The target is the CRISPR type III-B/RAMP module-associated protein Cmr5 from Betaproteobacteria.

Target sequence: MSVTKRVDYAGCARRHFKDAGKLHQSGGHANAGQLYGFSVECGLKALLIQSGTPADAEGGIAGEFKEHLPRLTQMIAAMTTLPDGRSASALLAAVPHLGKMHDWKTEHRYWKVAALPRQSLPNWAAAAQEMVNHLDVVKQGSL

Starting minibinder: FNTDGFSDDERAEFRRVVPAEIEHGSKAEALRAIDAHLNFFAGFGDEFADLQEFLREARREVAQ

The predicted pose of the binder on its target:
């Protein structure tokens, strides 16, 4: 029986999106971009768990899905159906900017601001917004 | 980190299962599913050109 549940992917997806938005509005584009990608990644993991992917005692997703973007998005596109039988194409349609996360990397947190793909920030923001909206529609508040 | 999105086996599986899913939907549902995948792959350069071509062929058949 779980004693402590530290992981909450859906909650983190919303928190990262909200905080990314604040940074974006105040000109903190580098960190906003990182948080938008973490928002999308957390949202995907939340959906996988909701659809039946195993989670450990802390709520952490199964090891094969402990991936960062962009690999995680590719893995989901390769799964024509999710564990609960739901079509992967429905997810791709709900988050039309998901493929635009292709150039997002966790390593960006170590890069000079000038080296970051600044033109991609609006795409990353759109993907994160779409992901959070999709989480709300699918859960209707139960996560 | 991992930039090799699909192995040869994953590509073969994709080609095998996607037509079956498309055939079970309405024409409109099939077109939306194909377009969602095409839109997804558009960001990855030419690494997925073979799957994009496969999807374009499937789209042509569904549209007719």
């Amino acid at each position: 029986m779980s004693v402590t549940k530290r992981v909450d992917y859906a909650g983190c997806a919303r928190r990262h999106f909200k905080d990314a938005g604040k940074l974006h509005q105040s000109g903190g584009h580098a960190n906003a971009g990182q948080l938008y990608g973490f928002s999308v990644e957390c949202g995907l993991k939340a959906l996988l768990i909701q659809s039946g992917t195993p989670a450990d005692a802390e709520g952490g997703i199964a090891g094969e899905f402990k991936e960062h973007l962009p690999r995680l998005t590719q893995m989901i596109a390769a799964m024509t159906t999710l564990p609960d039988g739901r079509s992967a194409s429905a997810l791709l349609a709900a988050v039309p900017h998901l493929g635009k996360m292709h150039d997002w990397k966790t390593e960006h947190r170590y890069w000079k601001v000038a080296a970051l793909p600044r033109q991609s920030l609006p795409n990353w923001a759109a993907a994160a917004q779409e992901m959070v909206n999709h989480l709300d529609v699918v859960k209707q508040g139960s996560l | 980190f991992n930039t090799d999105g699909f192995s040869d086996d994953e590509r073969a599986e994709f080609r095998r299962v996607v037509p079956a899913e498309i055939e079970h939907g309405s024409k409109a549902e099939a077109l939306r599913a194909i377009d969602a995948h095409l839109n997804f792959f558009a960001g990855f350069g030419d690494e997925f050109a073979d799957l994009q071509e496969f999807l374009r062929e499937a789209r042509r058949e569904v549209a007719q």

All structures and outcomes here are computed rather than measured, so real binding may differ.

## His37Asp

Is the His37Asp mutant expected to bind more strongly than the starting design, our first baseline?

Prediction: No, more weakly. His37, on the binder's second helix, rests against the target's Ser89 and Leu92. With aspartate there, the binder cannot be placed reliably. A short, charged side chain is probably poor cover for leucine.

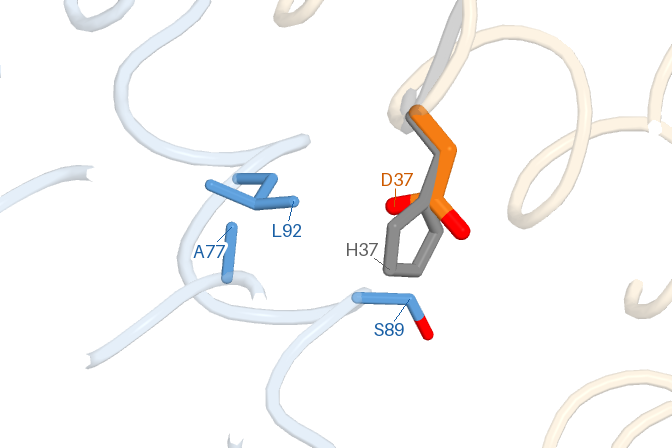
His37Asp overlaid on the baseline pose near target Ala77, Ser89 and Leu92, with the old side chain gray, the new one orange and target residues blue. In every panel, a dashed line is a polar contact in that particular model; a bond that most other predictions lack is treated as absent in the text.

## Phe6Leu/His37Glu

Better, worse or a tie: how does Phe6Leu/His37Glu compare with the baseline?

Prediction: Worse. Phe6, in the binder's opening loop, normally lies against target Gln74 and Ala78. This mutant shrinks it, again puts an acid at 37, and leaves the binding arrangement uncertain. Either mutation could be responsible.

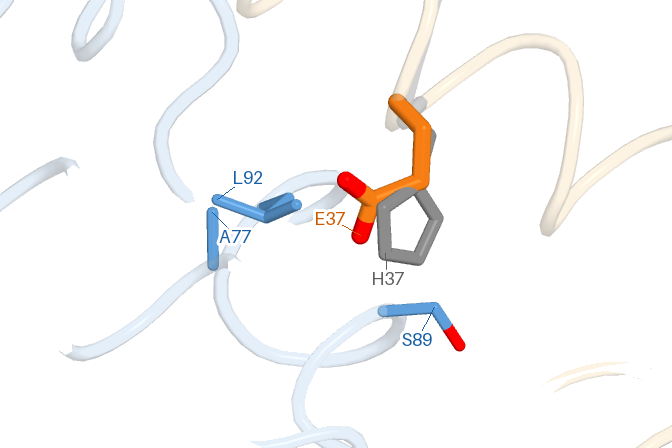
His37Glu overlaid on the baseline pose, with target Ala77, Ser89 and Leu92.

## Gly5Met

A colleague thinks Gly5Met binds more poorly than the baseline. Is that so?

Prediction: No, binding is comparable. The binder's loop trades a backbone hydrogen bond to target Arg71 for methionine's contact with target Gln74. The two may roughly cancel, and Gly5 stays.

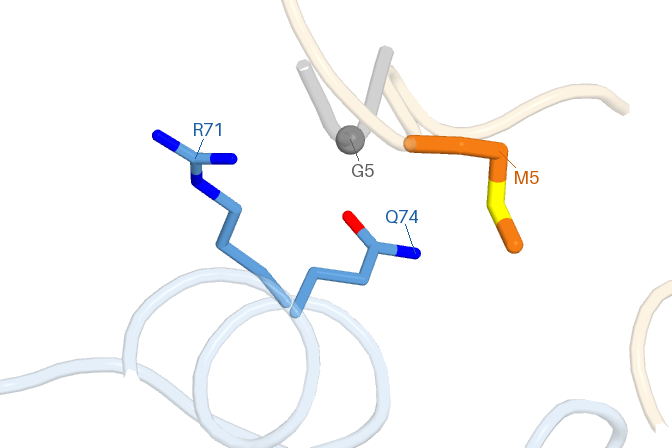
Gly5Met beside target Arg71 and Gln74.

## Phe6Trp/Glu21Leu

Does Phe6Trp/Glu21Leu strengthen binding?

Prediction: No, it looks about the same. Tryptophan keeps the contacts with target Gln74 and Ala78, reaches Ala77 and hydrogen-bonds to Gln74's backbone. On the binder's first helix, Leu21 meets target Thr80 as glutamate did. However, binder Gly5 loses its bond to Arg71 and binder Phe40 loses touch with Gln74, perhaps offsetting the gains. Neither mutation is kept.

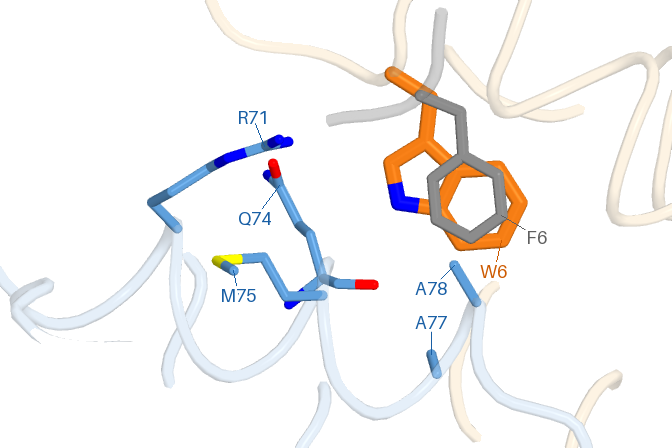
Phe6Trp among target Arg71, Gln74, Met75, Ala77 and Ala78.

## Ala33Glu

Is Ala33Glu a win, a loss or a draw?

Prediction: A loss. Ala33, on the binder's second helix, only grazes target Ser89, yet glutamate leaves the complex without a dependable arrangement. There may be little room for a longer side chain.

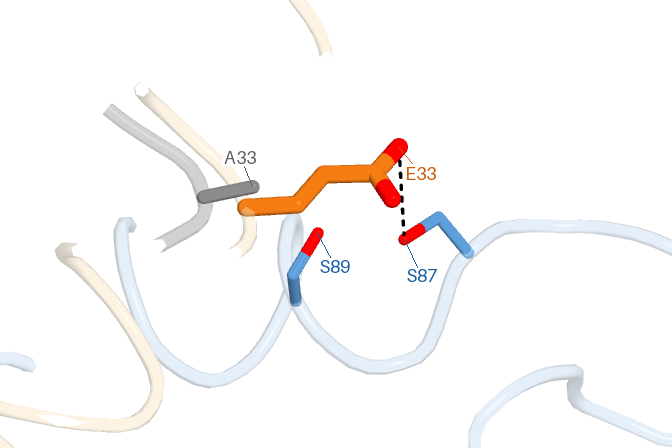
Ala33Glu near target Ser87 and Ser89.

## Val18Thr/Phe48Tyr

Would it be fair to expect weaker binding from Val18Thr/Phe48Tyr?

Prediction: No, it binds more strongly and becomes the baseline. Phe48, on the binder's third helix, only brushed target Gln74, whereas tyrosine, with its added hydroxyl, hydrogen-bonds to it. On the first helix, Thr18 gives up valine's faint contact with target Thr80. The new bond is a plausible explanation, but neither mutation is tested alone.

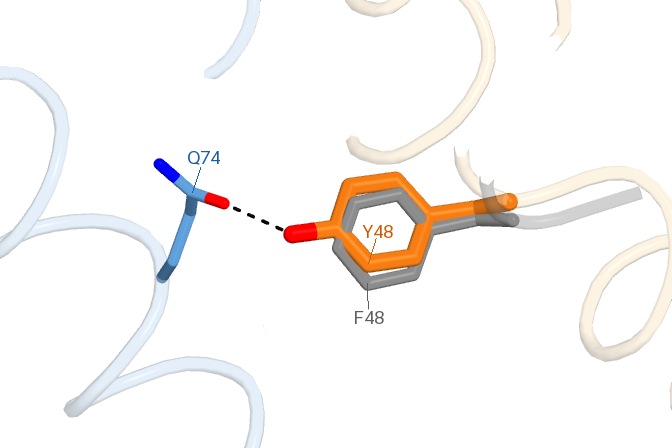
Phe48Tyr with target Gln74.

## Ala36Gln

Does Ala36Gln tighten the binder's hold?

Prediction: No, binding is far weaker. Ala36, on the binder's second helix, nestles against target Leu92 and Ala93. Glutamine yields no trustworthy placement, suggesting that this nonpolar spot suits a methyl group better than a long, polar side chain.

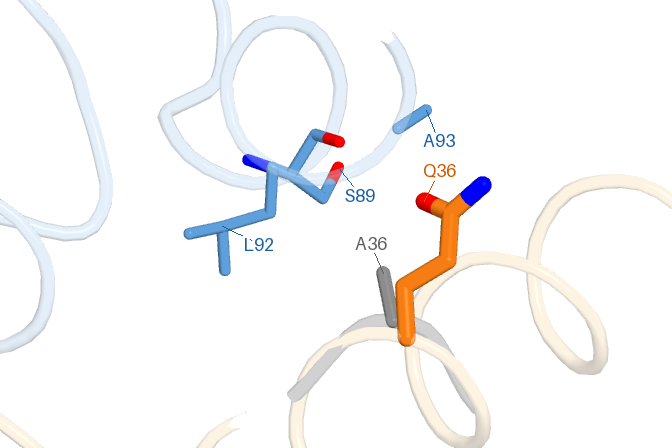
Ala36Gln facing target Ser89, Leu92 and Ala93.

## Glu10His/Ala36Gly

Where does Glu10His/Ala36Gly land: ahead, behind or level?

Prediction: Far behind. The mutant removes both the first-helix acid that forms a salt bridge with target Arg71 and the methyl group against target Leu92 and Ala93. Glycine also tends to destabilize helices. No clear binding mode emerges, and the two effects cannot be separated.

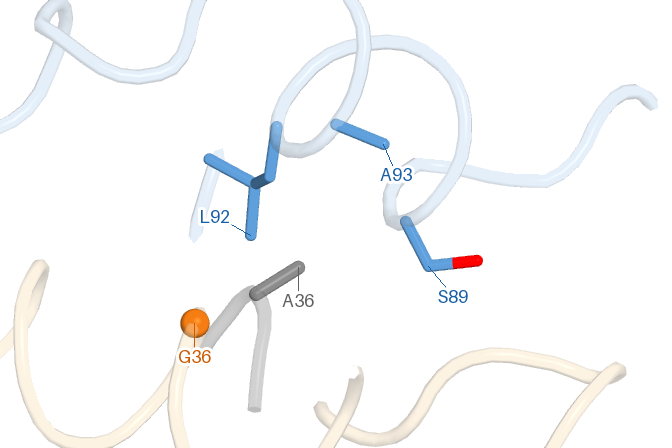
Ala36Gly facing target Ser89, Leu92 and Ala93.

## His37Tyr

Suppose a colleague expects His37Tyr to weaken binding. Should we agree?

Prediction: No, it binds far more strongly and is the new baseline. Tyrosine retains the contacts with target Ser89 and Leu92, though it drops the hydrogen bond that the baseline's histidine makes to target Ala77's backbone. Elsewhere, binder Asp4 gains a backbone hydrogen bond to target Arg71, Glu10 meets target Ala78, and Glu21 hydrogen-bonds to target Thr80. The larger, uncharged ring may seat the whole binder better.

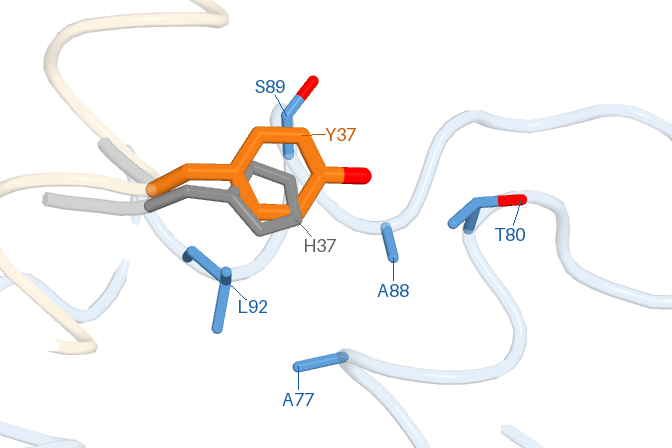
His37Tyr among target Ala77, Thr80, Ala88, Ser89 and Leu92.

## Phe44Leu

Is Phe44Leu expected to bind more tightly?

Prediction: No, far more weakly. Phe44, on the binder's second helix, spans target Gln74, Gly99 and His102. With leucine, the binder's position becomes uncertain. Although still hydrophobic, leucine probably cannot fill the space as the flat ring does.

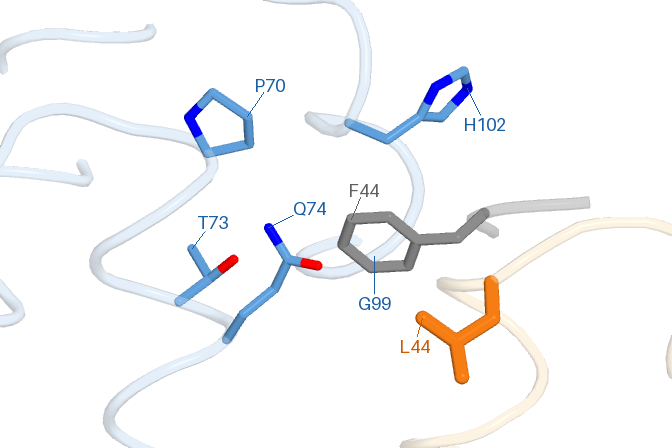
Phe44Leu overlaid on the baseline pose, with target Pro70, Thr73, Gln74, Gly99 and His102.

## Ala33Ile

Better, worse or a tie for Ala33Ile?

Prediction: Far worse. Replacing the binder's light touch on target Ser89 with a branched hydrophobe leaves no reliable complex. Since glutamate also fares poorly here, size seems a likelier problem than charge.

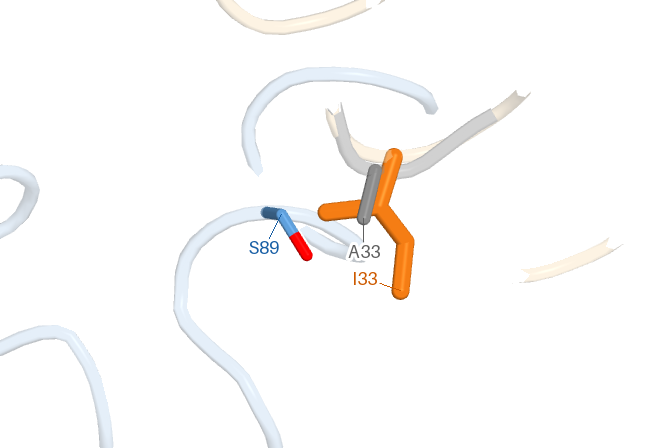
Ala33Ile overlaid on the baseline pose beside target Ser89.

## Gly25Met

Is it true that Gly25Met binds more poorly than the baseline?

Prediction: No, it binds more strongly and is carried forward. Gly25, in the loop between the binder's first two helices, has no consistent target contact. Methionine just reaches target Ser87, while binder Asp4 gains contact with target Pro70. These small changes do not clearly explain the improvement.

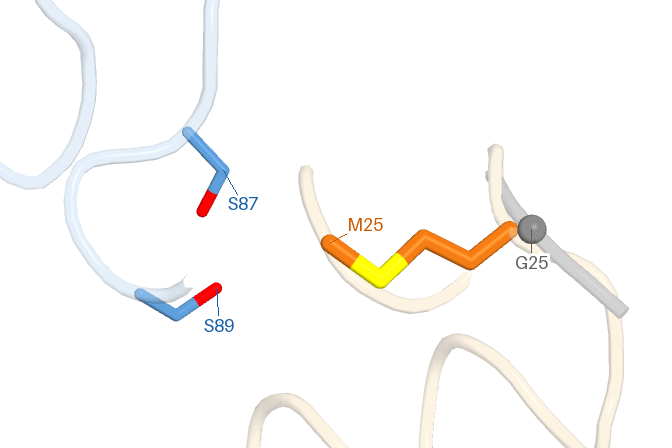
Gly25Met near target Ser87 and Ser89.

## Glu10Lys

Does Glu10Lys improve on the baseline's binding?

Prediction: No, it is far weaker. The binder loses its salt bridge to target Arg71 and this position's contact with target Ala78. Lysine finds no lasting partner, plausibly because arginine repels it. Binder Asp4 also lets go of target Pro70, Arg71 and Gln74.

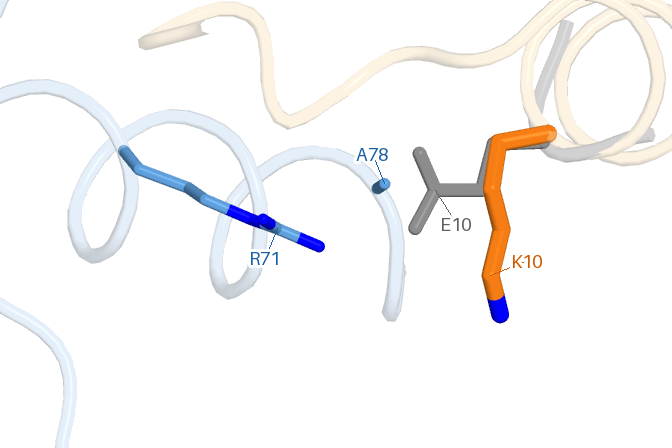
Glu10Lys with target Arg71 and Ala78.

## Phe44Tyr

Would you call Phe44Tyr a win, a loss or a draw?

Prediction: A large loss. Tyrosine keeps target Gln74 and His102, adds Pro70 and hydrogen-bonds to Thr73, but no longer meets Gly99. Binder Asp4 loses target Pro70 and Arg71, and binder Glu21 loses a hydrogen bond to target Thr81. Accommodating the hydroxyl may shift the binder, costing more than the new bond returns.

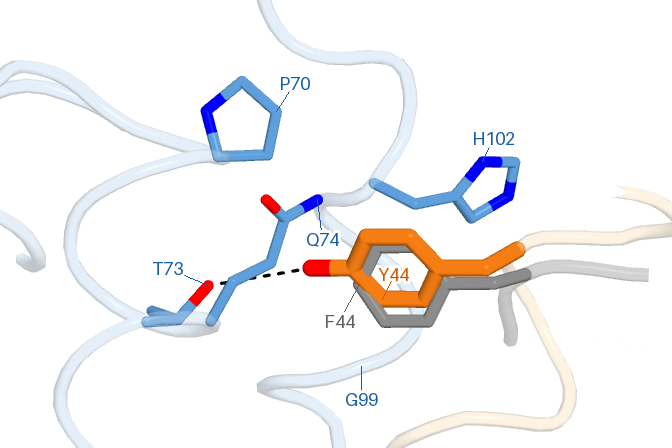
Phe44Tyr among target Pro70, Thr73, Gln74, Gly99 and His102.

## Ala36Val/Tyr48Trp

A colleague suspects that Ala36Val/Tyr48Trp weakens binding. Does the suspicion hold?

Prediction: Yes, by a wide margin. Valine touches target Ser89, Leu92 and Ala93, as alanine does in this baseline, but tryptophan loses the hydrogen bond to target Gln74 and makes no stable contact. Binder Asp4 again parts from Pro70 and Arg71, and binder Glu21 from Thr81. Either the missing bond or valine's bulk could be at fault.

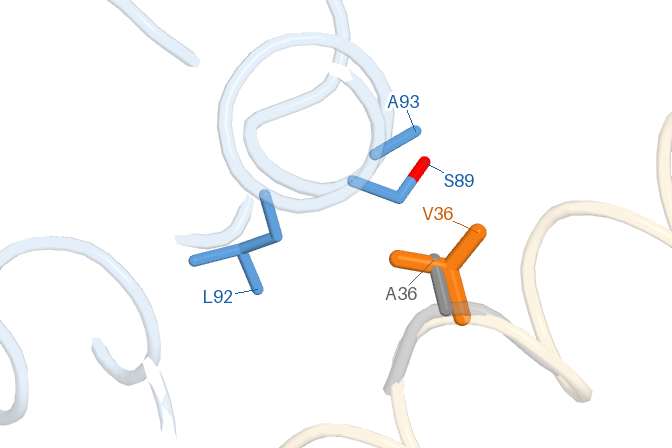
Ala36Val facing target Ser89, Leu92 and Ala93.

## Ala36Pro

Is binding stronger with Ala36Pro?

Prediction: No, it is weaker. Proline holds on to target Leu92 and Ala93 but loses Ser89, while binder Tyr37 gains contact with target Ala77 and a hydrogen bond to its backbone. Proline is compact but lacks the backbone NH a helix relies on, so strain may outweigh those gains.

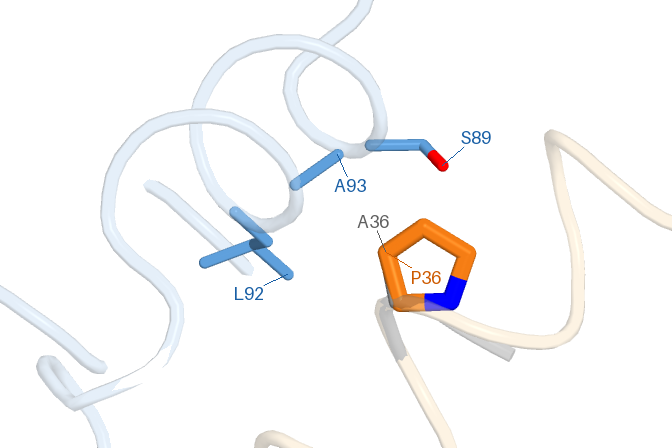
Ala36Pro facing target Ser89, Leu92 and Ala93.

## Gly43His

Does Gly43His come out ahead, behind or level?

Prediction: Far behind. Gly43, on the binder's second helix, makes a backbone hydrogen bond to target His102. Histidine leaves the binder without a convincing placement, perhaps because its ring blocks that close approach.

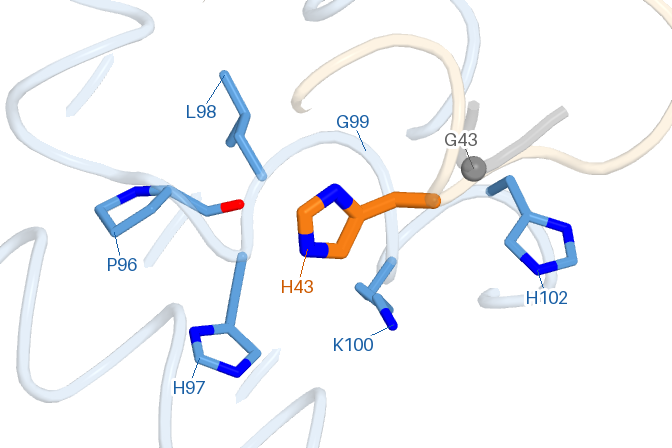
Gly43His overlaid on the baseline pose near target Pro96, Gly99, Lys100 and His102.

## Gly43Leu

Should we expect Gly43Leu to bind more poorly than the baseline?

Prediction: Yes, far more poorly. Leucine generally favors helices more than glycine does, yet the complex again becomes uncertain. Polar and nonpolar replacements both do badly, which suggests crowding where the binder's backbone meets target His102.

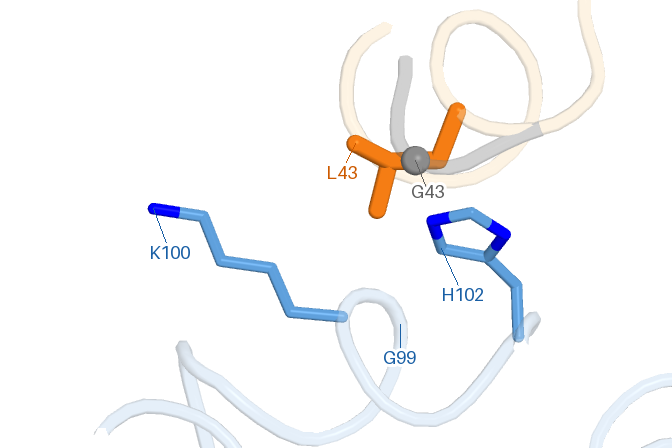
Gly43Leu near target Gly99, Lys100 and His102.

## The final design

The best design carries Val18Thr/Gly25Met/His37Tyr/Phe48Tyr. It has a confidently modelled interface and is predicted to bind far more strongly than the starting design.

Final sequence: FNTDGFSDDERAEFRRVTPAEIEHMSKAEALRAIDAYLNFFAGFGDEYADLQEFLREARREVAQ

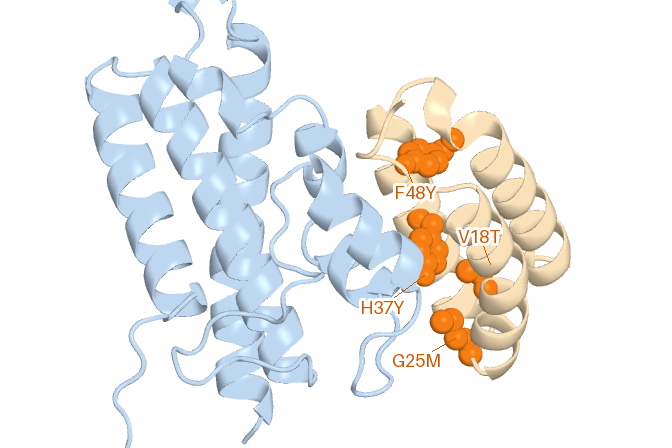
The final complex, with the target pale blue, the binder pale orange and the mutated side chains as orange spheres.

## What this target wants

The predictions favor a second binder helix that combines aromatic rings with very small residues. Phe40, never mutated here, covers target Thr73, Gln74, Ala77, Leu92, Leu98 and Gly99. Position 44 prefers phenylalanine to leucine or tyrosine, and position 37 does best with tyrosine against target Ser89 and Leu92. Ala33, Ala36 and Gly43 appear to let the helix lie close.

Around this core, the predictions favor an acid at binder position 10 for target Arg71. They also support Tyr48, which hydrogen-bonds to target Gln74, though its benefit is seen only together with Thr18. Methionine at 25 helps for unclear reasons. The final model also uses binder Asp4, Gly5 and Phe6 along the target's Pro70 to Ala78 stretch, and hydrogen bonds from binder Glu21 to target Thr81 and from binder Asn39 to target Pro96's backbone.

The predictions argue against acids at 37, a positive charge at 10, proline at 36, and bulk at 33, 36 or 43. A new hydrogen bond is not enough to make a mutation worthwhile if contacts elsewhere are lost.